Nanobody variants against a Photobacterium regulator

The nanobody covers the N-terminal tail of its target, a regulator from Photobacterium, and the largely hydrophobic face of the helix that follows. Its framework lies along the tail, while its complementarity-determining regions (CDRs) reach onto the helix.

Target sequence: MRTNLTQNYIFRKFVCGLSKEDAAALCFKSVTTVTRWDKGSPIPPECKRLMRIYKGMELASINPKWKGWRIDHGELTNEAGISLKPEQILMGYALMEINSENERVLKTKIIQTARMLRNLP

Starting nanobody: QVQLQESGGGLVQAGGSLRLSCTTSGFISSNSIYSWFRQAPGEEREFVGAIYVGNGNTDYADSVKGRFTISRDNAKNTFYLQMNSLKTEDTAVYYCAKVFDWNKDLKSEEDLYWGQGTQVTVSS

This is the structural model for those sequences.
């Protein structure tokens, strides 16, 4: 197989969507340094974090409850493939603020539906 | 378990266009990378281009930049390779592939899940 696709190149170009020039500027490095990263040289951990923050991939920071969450195309997305628009988040919040018997029934139905969707291939 | 099926290959004159399709089974995670490779007779499979599903970012091998475009149809679980301004050098079997683990270098064919391939022949 003929390719020069390193994990660093994939991370910068595809996952983060950063040109060499933008990655260099973001990380306070030269374009030559970024070219070396693309060829396999290790990206310094602080630079890799700057790149994740730039793309909204570092929502968790040190909070494990948010591990795996990111902002992707304007939606809040997790590793399970769940994507939420701001409107859906606000609707969920509003439903939880309703202190009534209907809220309890809706919560149960929502949880049951989520479990069924999680089990689909 | 990823299953990939390419279609749309055939014979086309140089300068012409062809659109390949890759249909995948199951859920397509936004954190996945799908790619196209090609293999000419007697050569290794070579990278053509890739797309990161989460943001739609693409990149291409230098030999096809400006002529080939990767796109996706979310509703049909299908990725496309639009090939324009085809050259006889583009003659190959074209493979759709999913990157197994993009946190590692892609070094060998075991690093991807492969389709069966579709033949593209560009006549002069």
């Amino acid at each position: 197989m003929r390719t020069n696709l390193t994990q660093n190149y994939i991370f910068r170009k595809f996952v983060c969507g950063l040109s060499k020039e933008d990655a260099a500027a973001l990380c306070f490095k030269s374009v030559t340094t970024v070219t070396r990263w693309d060829k396999g040289s290790p990206i310094p951990p602080e630079c890799k974090r700057l790149m994740r923050i730039y793309k909204g991939m570092e929502l968790a920071s040190i909070n494990p409850k948010w591990k795996g969450w990111r902002i992707d195309h304007g939606e809040l997305t997790n590793e399970a493939g769940i994507s939420l628009k701001p409107e859906q988040i606000l609707m969920g919040y509003a439903l939880m603020e309703i202190n009534s018997e209907n809220e309890r029934v809706l919560k149960t139905k929502i949880i049951q539906t989520a479990r069924m969707l999680r089990n689909l291939p | 378990q990823v299953q990939l099926q390419e279609s749309g290959g055939g014979l086309v004159q140089a300068g012409g266009s062809l659109r390949l399709s890759c249909t995948t089974s199951g859920f397509i995670s936004s954190n996945s990378i799908y790619s196209w490779f090609r293999q000419a007779p007697g050569e290794e499979r070579e990278f053509v281009g890739a797309i990161y599903v989460g943001n739609g970012n693409t990149d291409y091998a230098d030999s096809v930049k400006g002529r080939f475009t990767i796109s996706r149809d979310n509703a049909k679980n299908t990725f496309y390779l639009q090939m324009n301004s085809l050259k006889t050098e583009d003659t190959a079997v074209y493979y759709c592939a999913k990157v197994f683990d993009w946190n590692k270098d892609l070094k060998s064919e075991e690093d991807l899940y492969w389709g069966q391939g579709t033949q593209v022949t560009v006549s002069s």

All structures and effects on binding described here come from computation, not experiment. Residues are numbered sequentially along each chain rather than by an antibody scheme. Every replacement is in the binder, and each step is built on and compared with the best design so far.

1. What does tyrosine in place of Lys107 do in CDR3? It is computed to be strongly unfavorable. The lysine only grazes the target's Met1, yet with tyrosine the nanobody has no reliable predicted placement. So slight a contact does not explain so large an effect. Lysine stays.

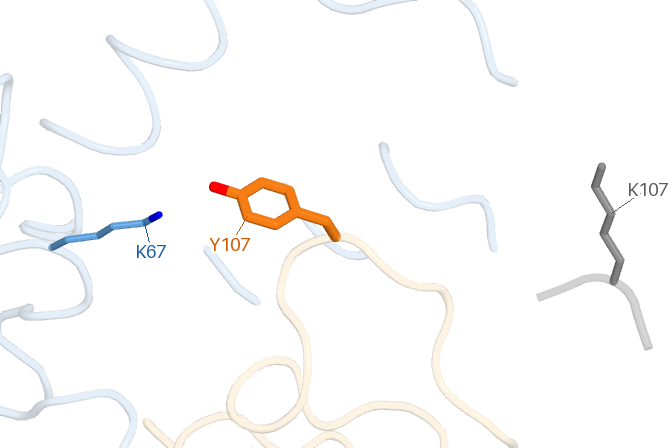
Tyrosine (orange) in place of Lys107 (gray), with the variant laid onto the earlier pose and target Lys67 in blue. In every panel, a dashed line is a polar contact in that particular model; the description keeps to bonds found in a majority of the models.

2. How does valine in place of Leu106, in CDR3, fare? This replacement is computed to be favorable and is carried forward. Valine keeps leucine's backbone hydrogen bond and packing with target Leu5 but gives up target Ile10. Binder Ile33 now meets Ile10, and binder Phe37 gains target Thr3 and Leu5, although hydrogen bonds to target Arg70 and His73 disappear. A smaller hydrophobic side chain may let its neighbors settle closer.

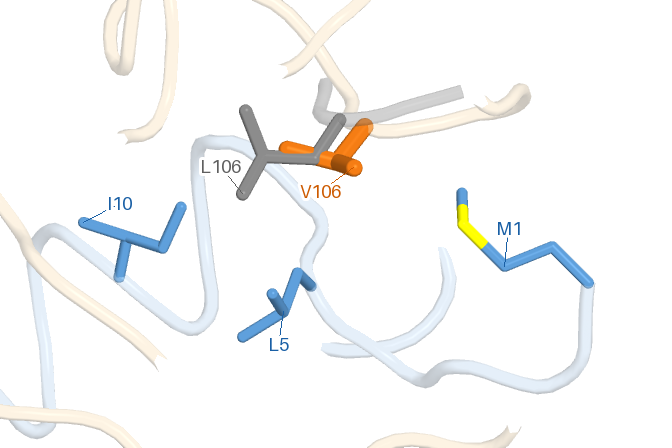
Valine in place of Leu106, with target Met1, Leu5 and Ile10.

3. What comes of leucine in place of Ile51 in CDR2? The computed effect is unfavorable, so isoleucine remains. Either residue only brushes target Phe14. Elsewhere, binder Asn55 loses its hydrogen bond to the backbone of target Val15, and binder Glu44 its packing against target Arg2. The different branching may act indirectly, by altering how the loop sits.

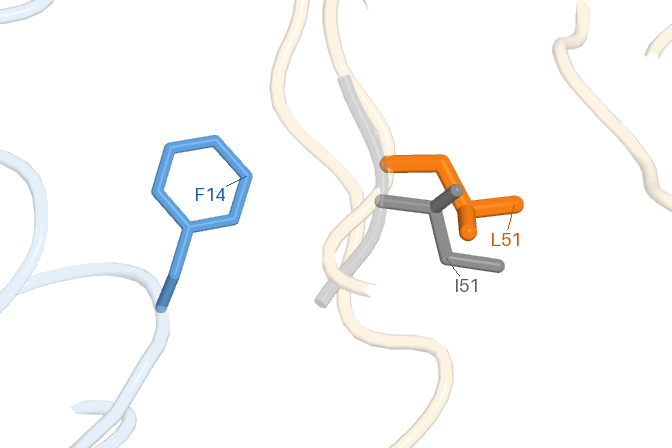
Leucine in place of Ile51, with target Phe14.

4. And tryptophan in place of Asn103, in CDR3? The step is computed to be highly unfavorable and is dropped. Asparagine makes only marginal contact with target Gln7, and the tryptophan variant cannot be placed with confidence. The large double ring may be hard to accommodate, though the contacts do not establish a cause.

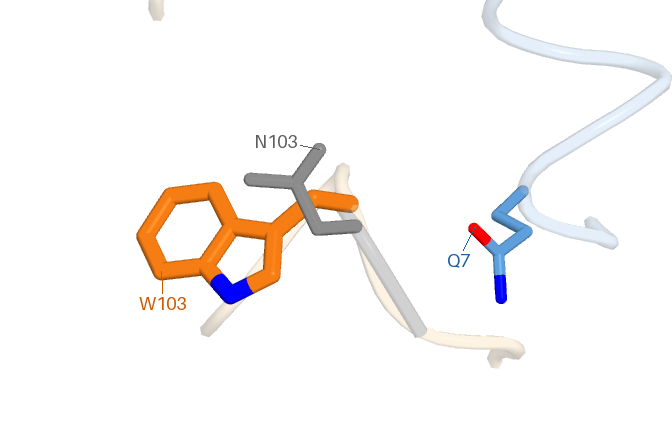
Tryptophan in place of Asn103, with target Gln7.

5. What happens in CDR2 with valine in place of Asn55 and glutamate in place of Asp59? Together they are computed to be strongly unfavorable, and neither is kept. Asn55 hydrogen-bonds to the backbone of target Phe14 and Val15, while Asp59 hydrogen-bonds to target Tyr9 and rests against Tyr9, Lys13 and Phe14. The variant yields no dependable model of the complex. Valine lacks a polar group and glutamate moves the charge outward, so either could be responsible.

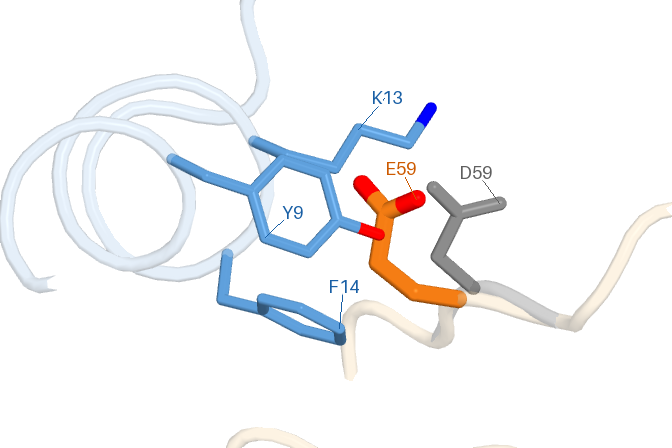
Glutamate in place of Asp59, laid onto the earlier pose, with target Tyr9, Lys13 and Phe14.

6. How does the design respond to leucine in place of Ile33 in CDR1 and tyrosine in place of Asn103 in CDR3? The pair is computed to be favorable, and both join the best design so far. Where isoleucine meets target Ile10, leucine also reaches Phe14, covering more of the hydrophobic helix face. Tyrosine, like asparagine, only skims target Gln7, and the salt bridge from binder Glu43 to target Arg2 is lost. The added packing is a plausible explanation, but neither replacement is tested alone.

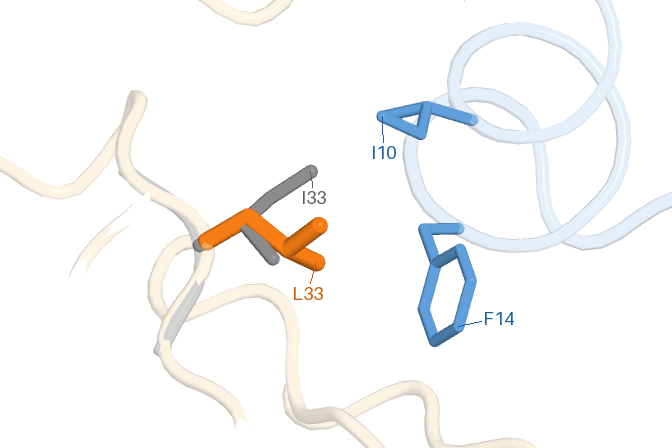
Leucine in place of Ile33, with the old binder laid onto the new pose, beside target Ile10 and Phe14.

7. What is the effect of leucine in place of Asp105 in CDR3? It is computed to be very unfavorable, and aspartate stays. Aspartate lies against target Thr6 and hydrogen-bonds to the backbone of Gln7, a bond that leucine's side chain cannot make. Leucine hardly reaches Gln7, the nanobody shifts, and binder Glu44 and Arg45 lose contacts with the target's tail. This suggests that the polar link near the start of the helix helps align the binder.

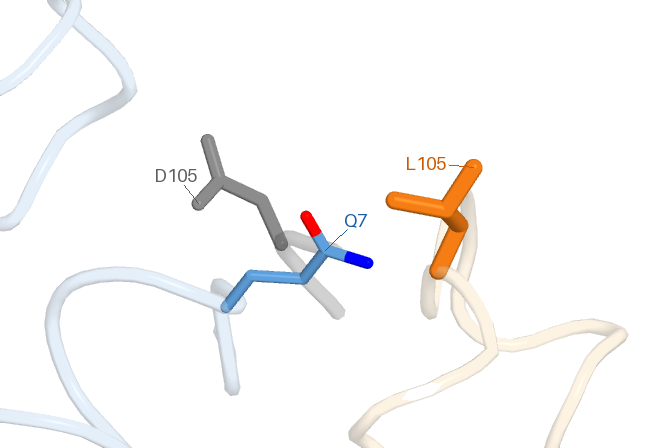
Leucine in place of Asp105, with the old binder laid onto the new pose, beside target Gln7.

8. What about isoleucine in place of Trp102, also in CDR3? Computed to be favorable, this replacement is carried forward. Tryptophan presses against target Ile10, Phe11 and Val15, whereas isoleucine makes only glancing contact with Gln7, Ile10 and Val15. The salt bridge between binder Glu43 and target Arg2 returns. Less bulk may ease the overall fit, but the local contacts do not account for the gain.

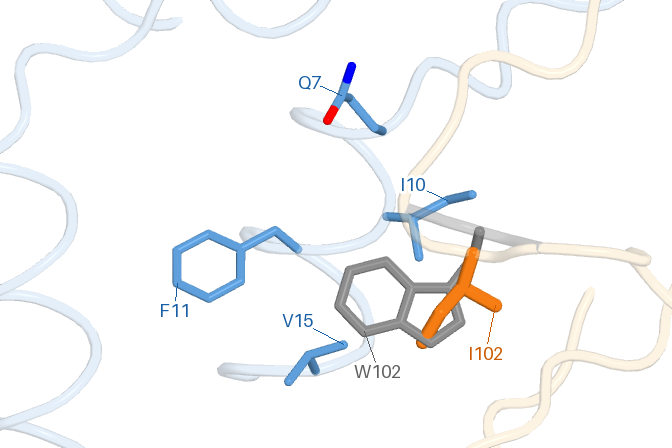
Isoleucine in place of Trp102, with target Gln7, Ile10, Phe11 and Val15.

9. How does tryptophan in place of Tyr52 work out in CDR2? The result is computed to be strongly unfavorable. Tyrosine lies against target Phe14 and Val15, a hydrophobic patch well suited to an aromatic ring. With tryptophan, no convincing arrangement of the complex emerges, so the size and shape of the ring probably matter. Tyrosine is retained.

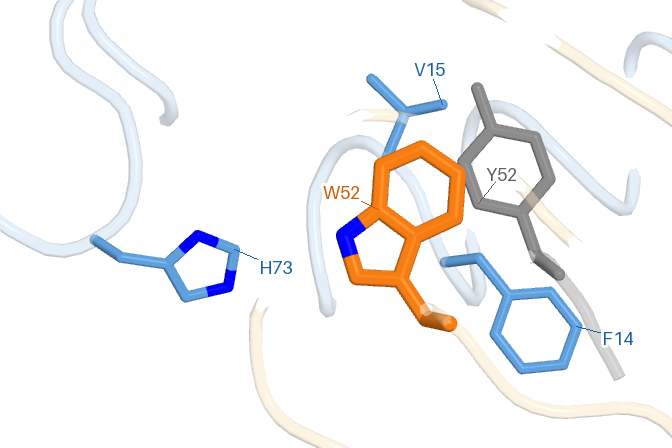
Tryptophan in place of Tyr52, with target Phe14, Val15 and His73.

10. What follows from isoleucine in place of Ser108 and methionine in place of Leu112, both in CDR3? The combination is computed to be highly unfavorable and is set aside. Beforehand, Leu112 packs against target Met1 and Ser108 grazes it. Afterward the nanobody sits differently, with isoleucine just brushing target Leu5, Thr6, Gln7 and Ile10, and methionine brushing Leu5. Binder Phe37, Glu46 and Phe47 also lose contacts with the tail. A looser hold there may explain the result, though the two replacements cannot be separated.

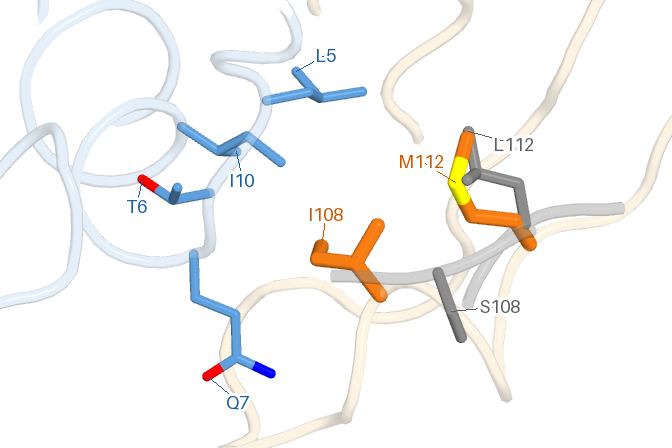
Isoleucine in place of Ser108 and methionine in place of Leu112, with the old binder laid onto the new pose, beside target Leu5, Thr6, Gln7 and Ile10.

11. What does tryptophan in place of Asn57 bring to CDR2? Its computed effect is unfavorable, so asparagine stays. Asparagine both packs against target Phe14 and hydrogen-bonds to its backbone, while tryptophan rests on target Gly17 instead. Contact with a glycine appears to be a poor exchange for those interactions.

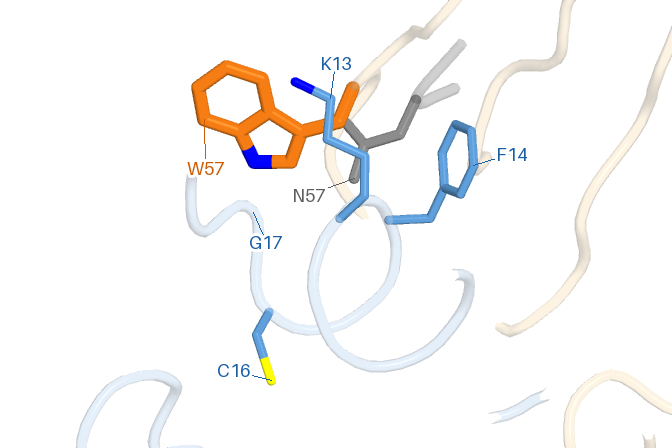
Tryptophan in place of Asn57, with target Lys13, Phe14, Cys16 and Gly17.

12. How does arginine in place of Thr58, in CDR2, compare? It is computed to be about neutral, and threonine is kept. Both side chains have only faint contact with target Lys13 and Phe14, which may be why the extra length and charge make little difference.

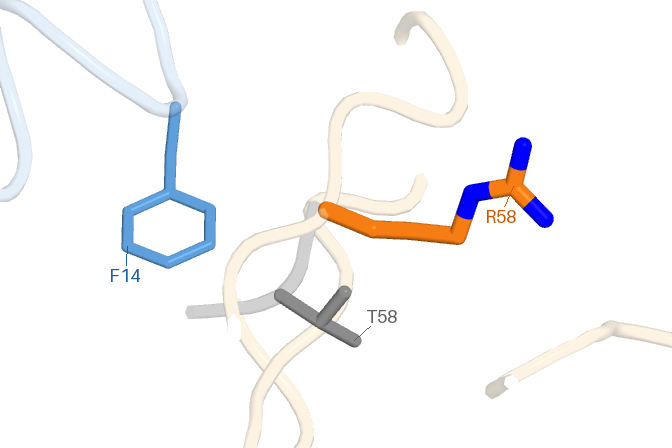
Arginine in place of Thr58, with target Phe14.

13. What happens with glycine in place of Tyr52 in CDR2? This step is computed to be very unfavorable and is not kept. The ring's packing against target Phe14 and Val15 dwindles to a trace of contact with Phe14. Binder Leu33 and Ile102 gain packing, but Phe37, Glu44 and Arg45 lose contacts with the target's tail. Taken with the tryptophan variant, this suggests a space that tyrosine fills without crowding.

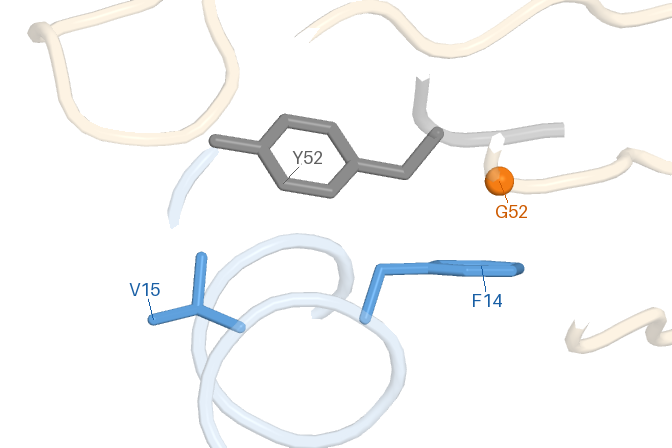
Glycine in place of Tyr52, with target Phe14 and Val15.

14. And arginine in place of Asp59, in the same loop? A strongly unfavorable effect is computed, leaving aspartate in place. Aspartate hydrogen-bonds to target Tyr9 and sits against the positively charged Lys13; the arginine variant has no trustworthy placement. A long, positive side chain may both crowd this spot and repel the lysine.

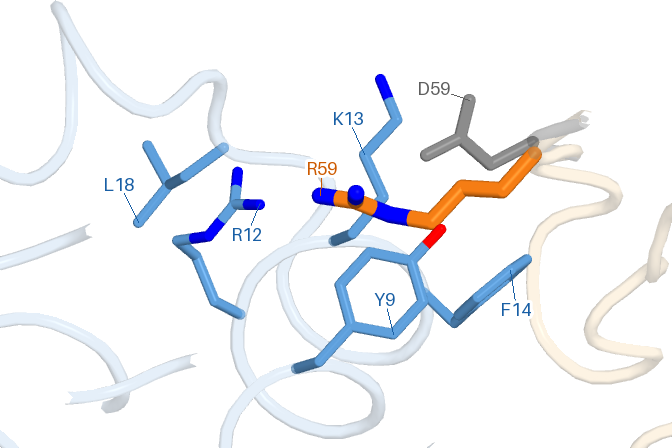
Arginine in place of Asp59, laid onto the earlier pose, with target Tyr9, Arg12, Lys13, Phe14 and Leu18.

15. What do arginine in place of Ala50 and leucine in place of Thr58 do together in CDR2? They are computed to be highly unfavorable, and both are dropped. Alanine's methyl group sits against target Phe14, whereas threonine scarcely meets the target. The variant complex cannot be modelled with confidence. Arginine may well be too large for alanine's space, but a contribution from leucine cannot be excluded.

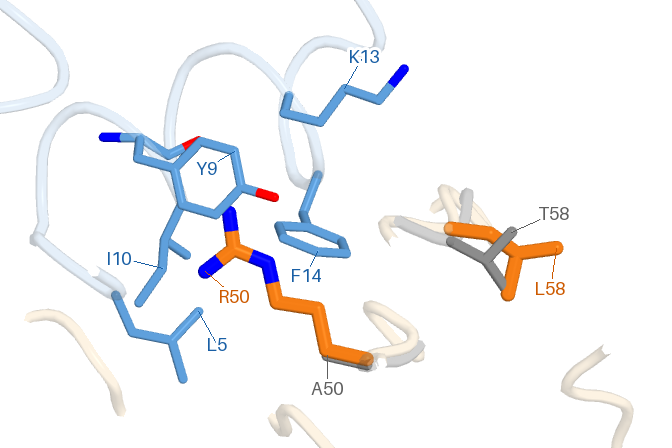
Arginine in place of Ala50 and leucine in place of Thr58, laid onto the earlier pose, with target Leu5, Tyr9, Ile10, Lys13 and Phe14.

16. How does serine in place of Ala50 fare? The computed outcome is essentially unchanged, and alanine remains. Serine packs against target Phe14 as alanine does, suggesting that this CDR2 position tolerates a hydroxyl on a side chain that is still small.

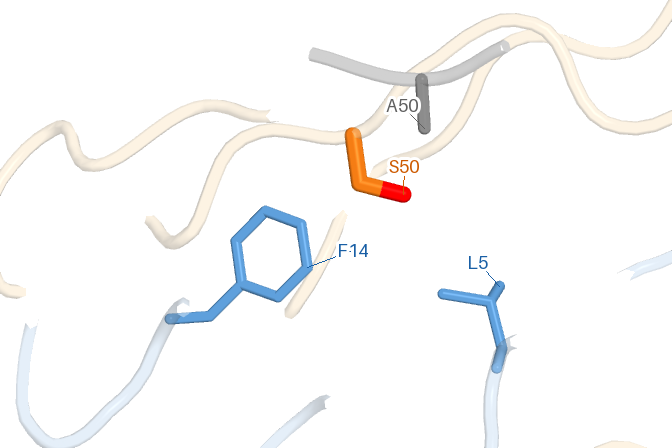
Serine in place of Ala50, with target Leu5 and Phe14.

17. What results from glutamine in place of Asn55 in CDR2 and glutamate in place of Val106 in CDR3? The pair is computed to be strongly unfavorable and is discarded. Asn55 bonds to the backbone of target Phe14 and Val15, and Val106 lies against target Leu5; with both replaced, the nanobody's position is uncertain. Glutamine may overreach those backbone groups, and glutamate would bring charge to a hydrophobic contact. Either or both could matter.

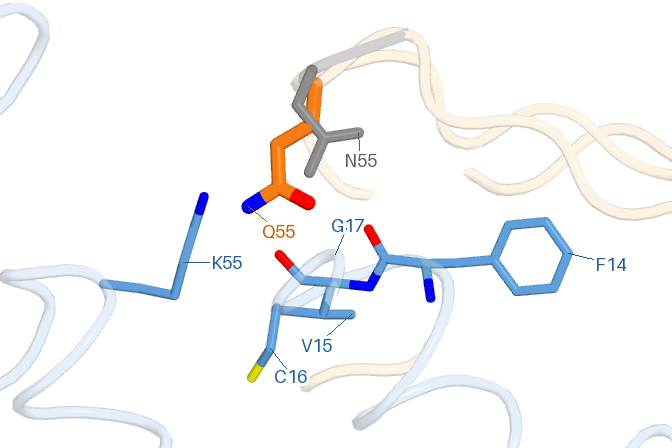
Glutamine in place of Asn55, laid onto the earlier pose, with target Phe14, Val15, Cys16, Gly17 and Lys55.

18. What does asparagine in place of Val106 do in CDR3? It is computed to be very unfavorable, so valine stays. Asparagine loses both the packing and the backbone hydrogen bond with target Leu5, and merely grazes Thr6. Binder Tyr103 and Lys107 pick up contacts, but Phe37, Glu43 and Glu44 lose links to target Met1 or Arg2. Since leucine and valine both hold Leu5, a nonpolar side chain seems to keep the two backbones paired.

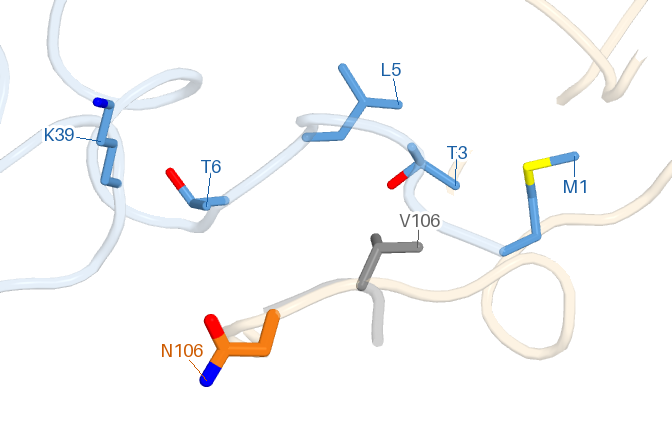
Asparagine in place of Val106, with target Met1, Thr3, Leu5, Thr6 and Lys39.

The best design overall comes from step 8. It carries leucine in place of Ile33, isoleucine in place of Trp102, tyrosine in place of Asn103 and valine in place of Leu106. It is computed to be far more favorable than the start, and its interface is predicted with moderate confidence.

Final nanobody: QVQLQESGGGLVQAGGSLRLSCTTSGFISSNSLYSWFRQAPGEEREFVGAIYVGNGNTDYADSVKGRFTISRDNAKNTFYLQMNSLKTEDTAVYYCAKVFDIYKDVKSEEDLYWGQGTQVTVSS

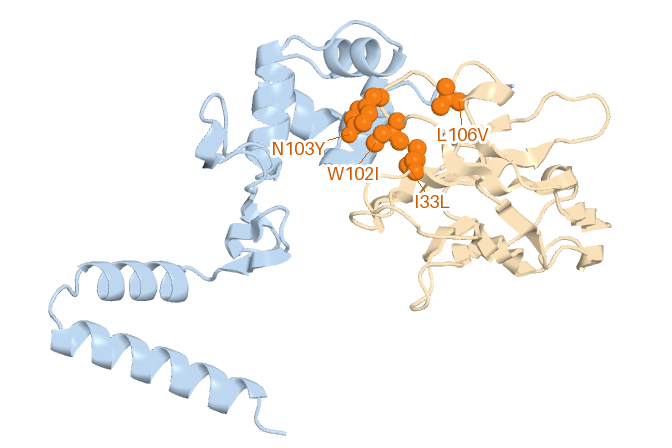
The whole final complex, with the target pale blue, the binder pale orange and the side chains that differ from the start as orange spheres.

What does this target want from a binder? Along the tail, the predictions favor backbone pairing supported by hydrophobic packing. Binder Arg45 and Phe47 pair with the backbone of target Arg2, whose charge is met by binder Glu43 and Glu46. Binder Phe37, Glu44, Glu109, Leu112 and Trp114 gather around target Met1. A compact nonpolar residue at binder position 106, valine rather than leucine or asparagine, suits target Leu5, and binder Asp105 supplies a hydrogen bond where the helix begins.

On the helix, the predictions favor tyrosine at binder position 52, a small residue at 50, and the short polar side chains of Asn55, Asn57 and Asp59, all arranged around target Phe14. Binder Leu33 is favored in combination with Tyr103, and isoleucine is preferred to tryptophan at 102 and to leucine at 51. The predictions argue against tryptophan at binder positions 52, 57 or 103, glycine at 52, arginine at 59, tyrosine at 107, a hydrophobic residue at 105 and a polar one at 106.